The target is a putative restriction endonuclease domain-containing protein from Rhodothermales.

Target sequence: MPSASRTAPRTWAELCNDPSLQDLPYKIETNARGQIVMSPTYAWHGKYAYRIARLLEDHLPDGQVSVELAIRTTEGTKVADAIWCSVERWGKIKDAYDAPIAPEICVEVLSPANTEAEMEAKQALYFEAGAKEVWLCDAEGTLSFYDASGARDRSRQVPSFPAQIES

Starting nanobody, numbered sequentially along the chain: EVQLVESGGGLVQPGGSLRLSCVGSGRLYAYDLVGWYRQAPGQEPEFLARIRLGGRTDYADSVKGRFTISRDLAKSTVYLQMDYLKPEDTAVYYCNAEKWNTFRQAWGQGTQVTVSS

A model of the two together, with the target as the first chain:
């Protein structure tokens, strides 16, 4: 039997409402144990995220874009750097602290601290949560497109989306 | 929360123009909506304009065609261009930023706009 004295991990909502965790130069996520995981962020990281979101809205104006959107996964709450979401899914997402279903397109902007294994695991979690595509943006602004079957030369959702993002 | 600082208010004659600025600390680009509201003495706050992360804008009917919201992400700044100003535009103007999943808003301290002869 679990001990009654063990402190339960804080919920994602509780973390969102903790003033000490706001506006830090870190991406805040949780792992499967509910522990806080902090990853440093860089100014250029945010610039790519918002540029990708702007382009997504231009190409797919009938949906919703956001940056730093929290997604509930089986391995904790993960934060996608940019997303595009259909109106249908947005109806399920907009009122939750972490999304109960992934947006159709989830984008990760890579930092020097990210490992290949870490990104592969994160992609798998987004697909398990319902994403149709996961995009990776490297430090040079080069996009790699993935669906659940693997890497693709272009997005199926947005075939005309540029593979190179200006910083 | 991001800190928002408005500027550009002042006294202007009817028919004149002003450009308000809202400068955000650091991470304004991470907010889903940035917009402008105003409040005249004895009145409820009034929504004026907003710009979404992706660049789409919305305007209140009372200012459509006269006010234009825009954004300079490099300067972490959102602007409100106000043209053809009328005495009824006299109010304190506030900048606001919203982030969806946190249910939090940031507000500036306001800048006074006075339209009179």
């Amino acid at each position: 039997m679990p001990s009654a004295s063990r402190t339960a991990p804080r919920t994602w909502a509780e973390l969102c409402n903790d003033p000490s965790l706001q506006d830090l130069p870190y991406k805040i996520e949780t792992n499967a144990r509910g522990q806080i995981v902090m990853s440093p962020t860089y100014a250029w990281h945010g610039k790519y995220a918002y540029r990708i979101a702007r382009l997504l809205e231009d190409h797919l104006p009938d949906g919703q874009v956001s940056v730093e959107l929290a997604i509930r996964t089986t391995e904790g709450t993960k934060v996608a750097d940019a997303i595009w979401c259909s109106v249908e899914r947005w109806g399920k997402i907009k009122d939750a602290y972490d999304a109960p279903i992934a947006p159709e397109i989830c984008v990760e902007v890579l930092s020097p601290a990210n490992t290949e294994a870490e990104m592969e695991a994160k992609q798998a979690l987004y697909f398990e949560a319902g994403a149709k595509e996961v995009w990776l943006c490297d430090a040079e602004g080069t996009l790699s497109f993935y669906d659940a079957s693997g890497a693709r030369d272009r997005s199926r959702q947005v075939p005309s989306f540029p593979a190179q993002i200006e910083s | 929360e991001v800190q928002l600082v408005e500027s550009g208010g002042g006294l202007v004659q009817p028919g004149g123009s002003l450009r308000l600025s809202c400068v955000g600390s650091g991470r304004l680009y991470a907010y889903d909506l940035v917009g402008w509201y105003r409040q005249a003495p004895g009145q409820e706050p009034e929504f004026l304009a907003r710009i979404r992360l992706g660049g789409r804008t919305d305007y209140a009917d009372s200012v459509k065609g006269r006010f234009t919201i825009s954004r300079d992400l490099a300067k972490s700044t959102v602007y409100l261009q106000m043209d053809y100003l009328k005495p009824e535009d006299t109010a304190v103007y506030y900048c606001n930023a919203e982030k969806w999943n946190t249910f939090r808003q940031a507000w500036g301290q306001g800048t006074q706009v006075t339209v009179s002869s």

Every structure and binding outcome here is computed, and none has been measured.

Round 1 makes the changes G55D and R56I in CDR2. In terms of predicted binding, they are a large step backward from the parent sequence. The binder's Arg56 forms a salt bridge with target Glu57 and hydrogen-bonds to the backbone of Pro61. Isoleucine's side chain can do neither, and Asp55 would put a negative charge near that same glutamate. Either could explain why the variant has no reliable placement on the target.

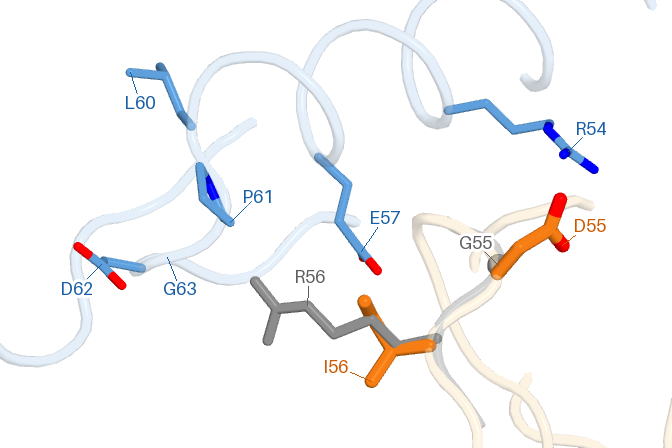
G55D and R56I overlaid on the parent's pose near target Glu57 and Pro61, with old side chains gray, new ones orange and target residues blue. Only one of the repeated predictions is pictured each time, with dashes for its possible hydrogen bonds; the discussion ignores those that don't recur across predictions.

Round 2 turns to CDR3 with N101Y and T102S, which are predicted to weaken binding greatly. The binder's Asn101 rests against target Leu69 and Tyr97, while Thr102 only grazes Tyr97. A bulky ring at 101 may not fit, but there is no dependable model of the complex to check.

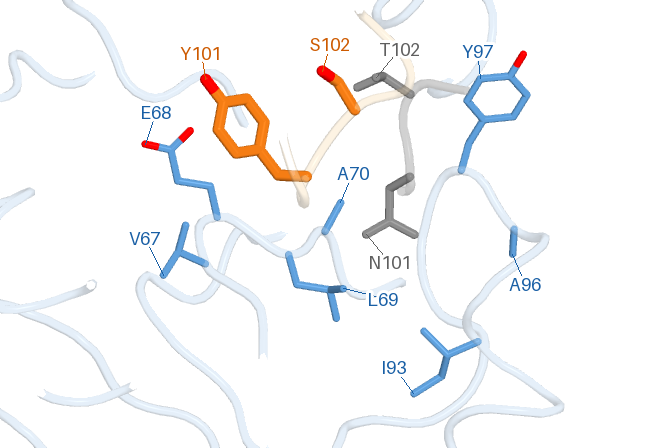
N101Y and T102S overlaid on the parent's pose near target Leu69 and Tyr97.

In round 3, when Y29L and L53R enter the parent sequence, modelled binding is severely weakened. The binder's Tyr29, in CDR1, and Leu53, in CDR2, both lie against target Tyr50. Removing an aromatic ring and adding a long, charged side chain plausibly spoils this shared packing, and no convincing pose emerges.

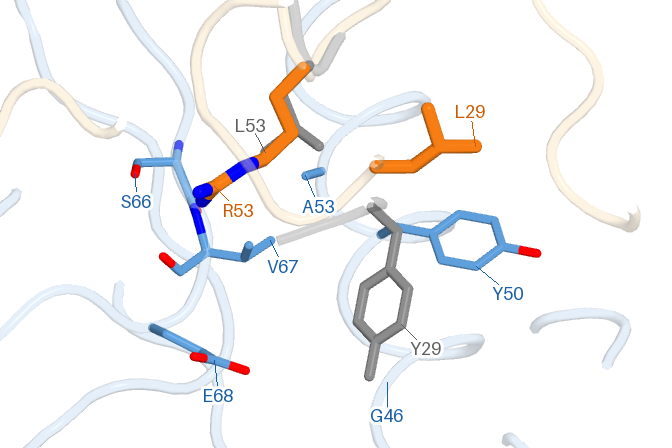
Y29L and L53R overlaid on the parent's pose near target Gly46, Tyr50 and Val67.

Round 4 tries R52K and L53V, which leave the nanobody a stronger predicted binder. Position 52 is peripheral before and after. The binder's Val53 keeps leucine's contacts with target Tyr50 and Val67 and trades Ser66 for Val65. CDR1 gains too: Tyr29 reaches target Ala43, Ala30 meets Glu68, and Asp32 hydrogen-bonds to the Val67 backbone. The binder's Arg56 loses target Pro61, but its Arg71 no longer sits near the like-charged target Arg54. This variant becomes the parent sequence.

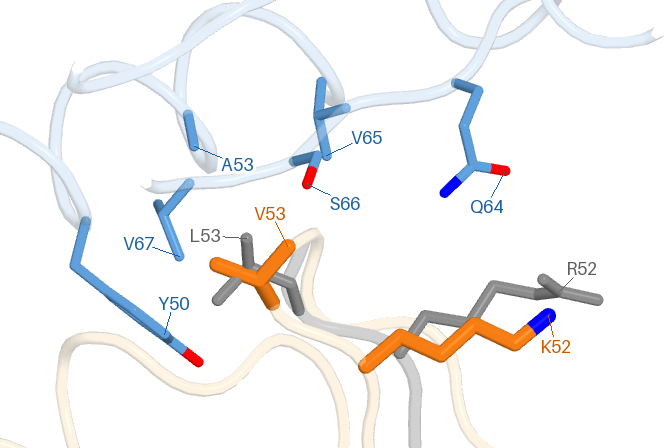
R52K and L53V beside target Tyr50, Val65 and Val67.

Round 5 tests V53L alone, and the prediction, in a word, is worse. Leucine touches everything valine does, plus target Ser66, yet CDR1 loses the contacts it has just gained. This isolates a preference for valine, perhaps because its shorter side chain lets the neighboring loop settle closer. The parent keeps Val53.

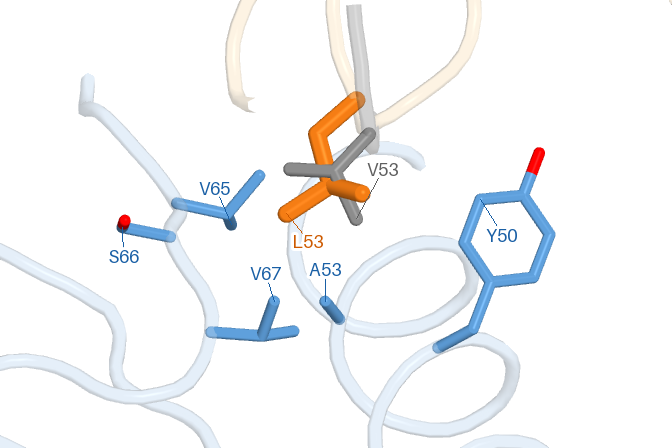
V53L beside target Tyr50, Ser66 and Val67.

Round 6 pairs Y29F with K99H, a major setback from the parent sequence in predicted binding. The binder's Tyr29 lies against target Ala43 and Gly46, and its Lys99, in CDR3, hydrogen-bonds to the backbone of Val67 and Glu68. Phenylalanine lacks the hydroxyl, and histidine lacks lysine's reach and dependable charge. Without a trustworthy pose, their effects cannot be separated.

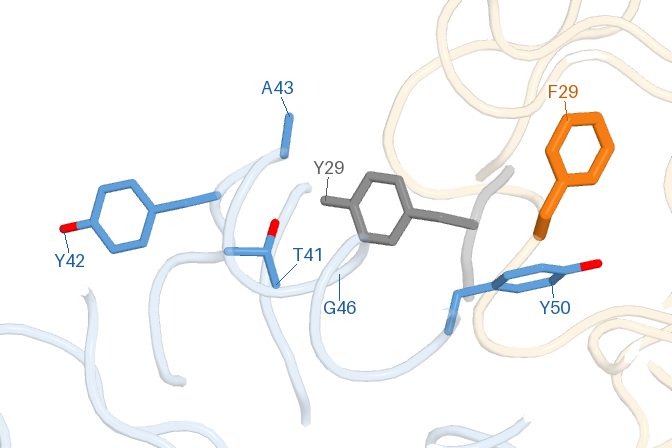
Y29F overlaid on the parent's pose near target Ala43, Gly46 and Tyr50.

In round 7, Y29L and N101L sharply weaken computed binding, leaving the complex uncertain. The binder again gives up its ring over target Ala43 and Gly46. Its Asn101 only brushes the region around target Leu69, Ala70 and Ala96. Those side chains might seem to invite leucine, but their backbone is polar, and leucine cannot hydrogen-bond to it.

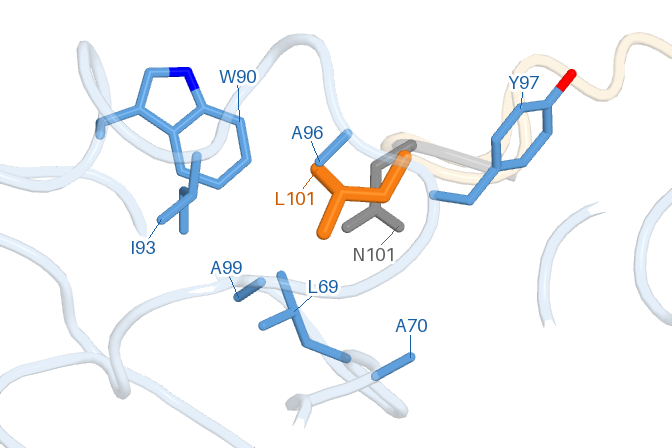
N101L beside target Leu69, Ala70, Ala96 and Tyr97.

When round 8 introduces R56K and T102S, predicted binding is essentially unchanged. The binder's Lys56 preserves the salt bridge to target Glu57, Ser102 touches Cys16 as threonine does, and Trp100 picks up Gln64. The parent sequence stays. Tolerance of serine here suggests that N101Y was the more damaging change in round 2.

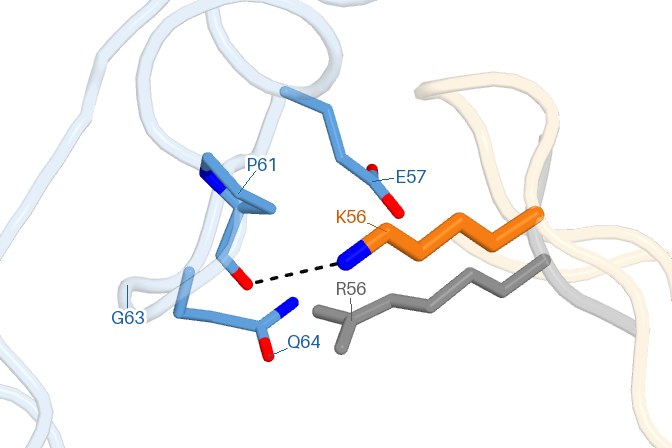
R56K beside target Glu57 and Pro61.

Round 9 brings G54E and N101R, which leave the nanobody a far weaker predicted binder with no settled pose. The binder's Gly54 lies near target Arg54, Glu57 and Val65, where a glutamate might be crowded or repelled by Glu57. At binder position 101, arginine may be too long for the space beside target Leu69.

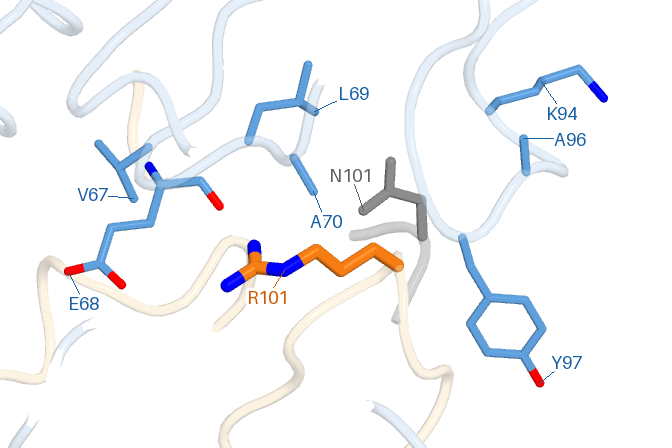
N101R overlaid on the parent's pose near target Leu69, Lys94 and Tyr97.

Round 10 combines Y29R and G54I, and the computed verdict is much worse. The binder trades its ring against target Ala43 and Gly46 for a flexible cation, and again adds bulk near target Glu57 and Val65. No reliable complex results. Both replacements of binder Gly54 fit a need for little bulk or a flexible backbone, though neither is tested alone.

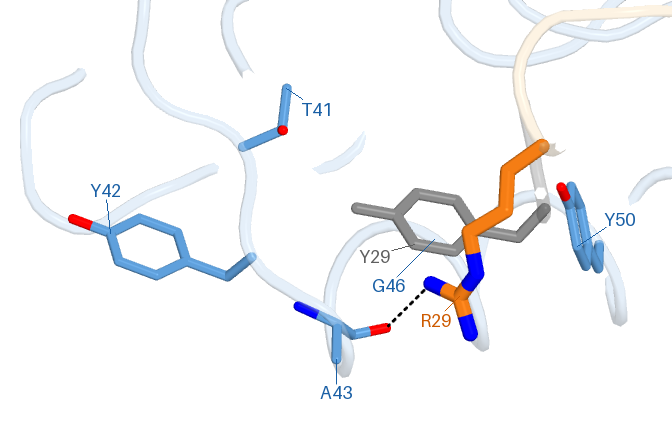
Y29R beside target Ala43, Gly46 and Tyr50.

Round 11 makes G26N and F103K, an improvement over the parent sequence in predicted binding. In CDR1, Gly26 has no lasting contact, whereas Asn26 hydrogen-bonds to target Asp23 and lies along Leu24 and Pro25. The binder's Arg27 also engages target Tyr26. In CDR3, Phe103's packing against target Asp95 and Tyr97 gives way to a salt bridge from Lys103 to Asp95. Each change offers an acidic loop a polar partner, so either could help. Both are carried forward.

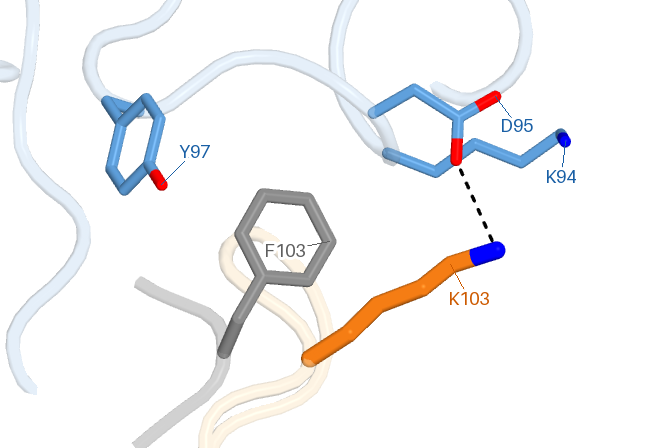
F103K beside target Asp95 and Tyr97.

In round 12, W100I strengthens modelled binding and joins the parent sequence. The binder's Ile100 touches target Gln64 and Trp90, just as tryptophan does. Its neighbor Asn101 gains contact with Trp90 but loses a hydrogen bond to the target's Tyr97 backbone. A smaller hydrophobic group may let CDR3 sit more comfortably, though the contacts do not clearly explain the gain.

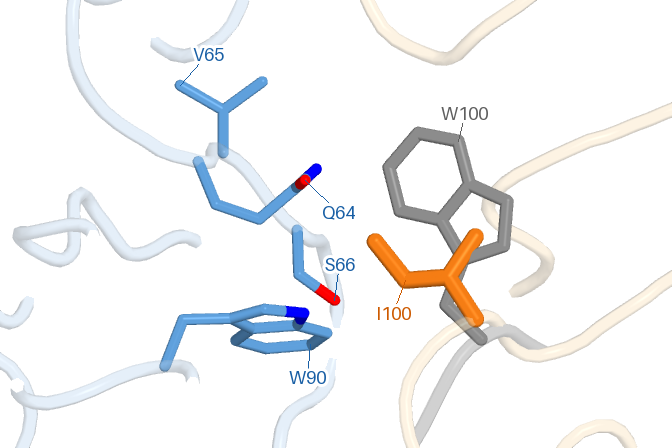
W100I beside target Gln64 and Trp90.

When round 13 introduces D32Q and N101Q, predicted binding improves. The binder's Gln32 keeps the hydrogen bond to the target's Val67 backbone and gives up Ser66, while removing a negative charge near Glu68. Before the change, binder Asn101 touches target Leu69 and Trp90 and bonds to the backbone of Asp95 and Ala96. Gln101 instead nestles against Leu69, Ala70 and Tyr97 and bonds to the backbone of Ala70 and Ala96, so the longer amide seems able to bridge these segments. The binder's Tyr29 also regains target Tyr50. The pair is carried forward, with the credit undivided.

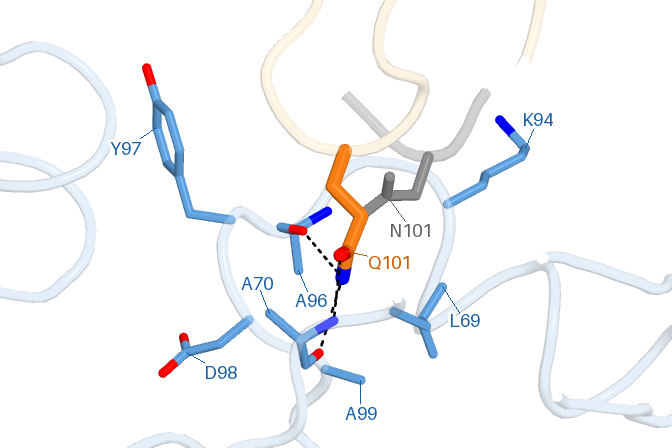
N101Q beside target Leu69, Ala70, Ala96 and Tyr97.

Round 14 tries Y29D and R104Y, which leave the nanobody a weaker predicted binder. The binder's Tyr29 now hydrogen-bonds to target Thr41 and contacts Gly46, Tyr50 and Glu68, of which aspartate retains only Gly46. In CDR3, Tyr104 keeps arginine's contact with target Gln22 but loses the hydrogen bond to Asn17. New contacts elsewhere with target Asp23 apparently do not compensate.

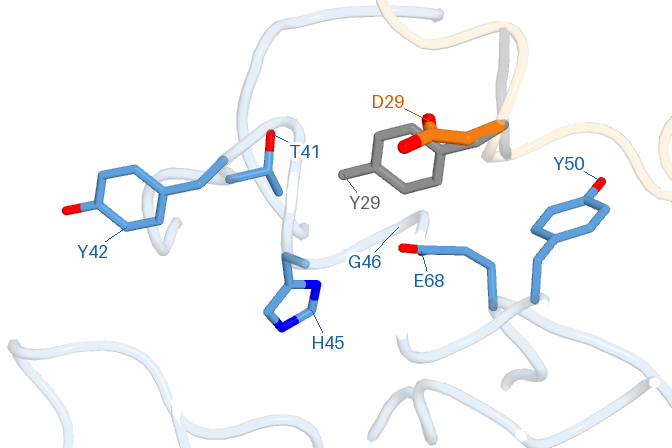
Y29D beside target Thr41, Gly46, Tyr50 and Glu68.

Round 15 pairs K99H with Q101N, and the predicted result is far worse. The binder's Lys99 by now only skims target Gln22, and histidine makes no consistent contact. Asn101 bonds to the target's Glu68 backbone but loses glutamine's hold on Leu69, Ala70, Ala96 and Tyr97. The binder's Tyr29 also loses its hydrogen bonds to target Thr41 and Tyr50. The shorter amide is a plausible cause, but K99H also features in round 6's decline and may contribute.

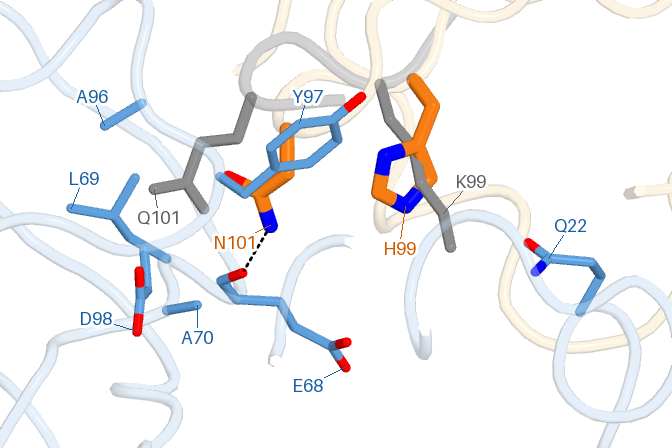
K99H and Q101N beside target Gln22, Glu68, Ala70 and Ala96.

The best design is the one from round 13, carrying G26N, D32Q, R52K, L53V, W100I, N101Q and F103K. It is predicted to bind far better than the start, with a confidently modelled interface.

Final sequence: EVQLVESGGGLVQPGGSLRLSCVGSNRLYAYQLVGWYRQAPGQEPEFLARIKVGGRTDYADSVKGRFTISRDLAKSTVYLQMDYLKPEDTAVYYCNAEKIQTKRQAWGQGTQVTVSS

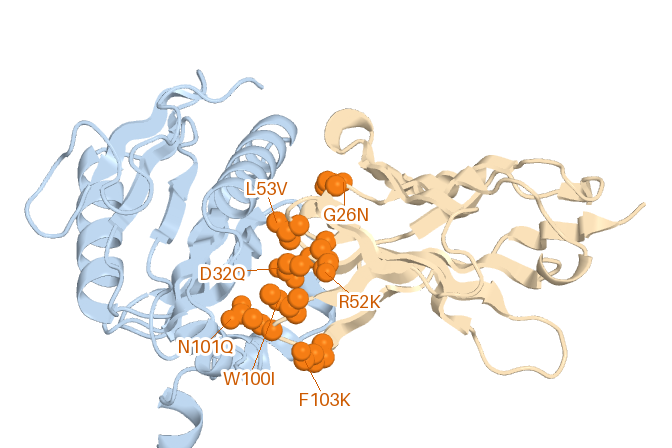
The final complex, with the target pale blue, the binder pale orange and side chains that differ from the start as orange spheres.

The predictions favor compact hydrophobic side chains at two binder positions, each supported by a single change: valine at 53, against target Tyr50 and Val67, and isoleucine at 100, against Trp90. They also favor keeping binder Tyr29 across target Thr41, Gly46 and Tyr50. Every variant replacing it fares worse, although each carries a second change.

Around this packing, the favored design places amides at binder positions 26, 32 and 101, facing the target's Asp23 to Pro25 loop, the Val67 backbone, and the backbone of Ala70 and Ala96, respectively. Positive charges meet the target's acids: binder Arg27 with Glu68, arginine or lysine at 56 with Glu57, and Lys103 with Asp95.

On the more tentative evidence of paired changes, the predictions argue against replacing the binder's Gly54, combining an acid at 55 with loss of the charge at 56, or using arginine at 53, histidine at 99, or tyrosine, leucine or arginine at 101.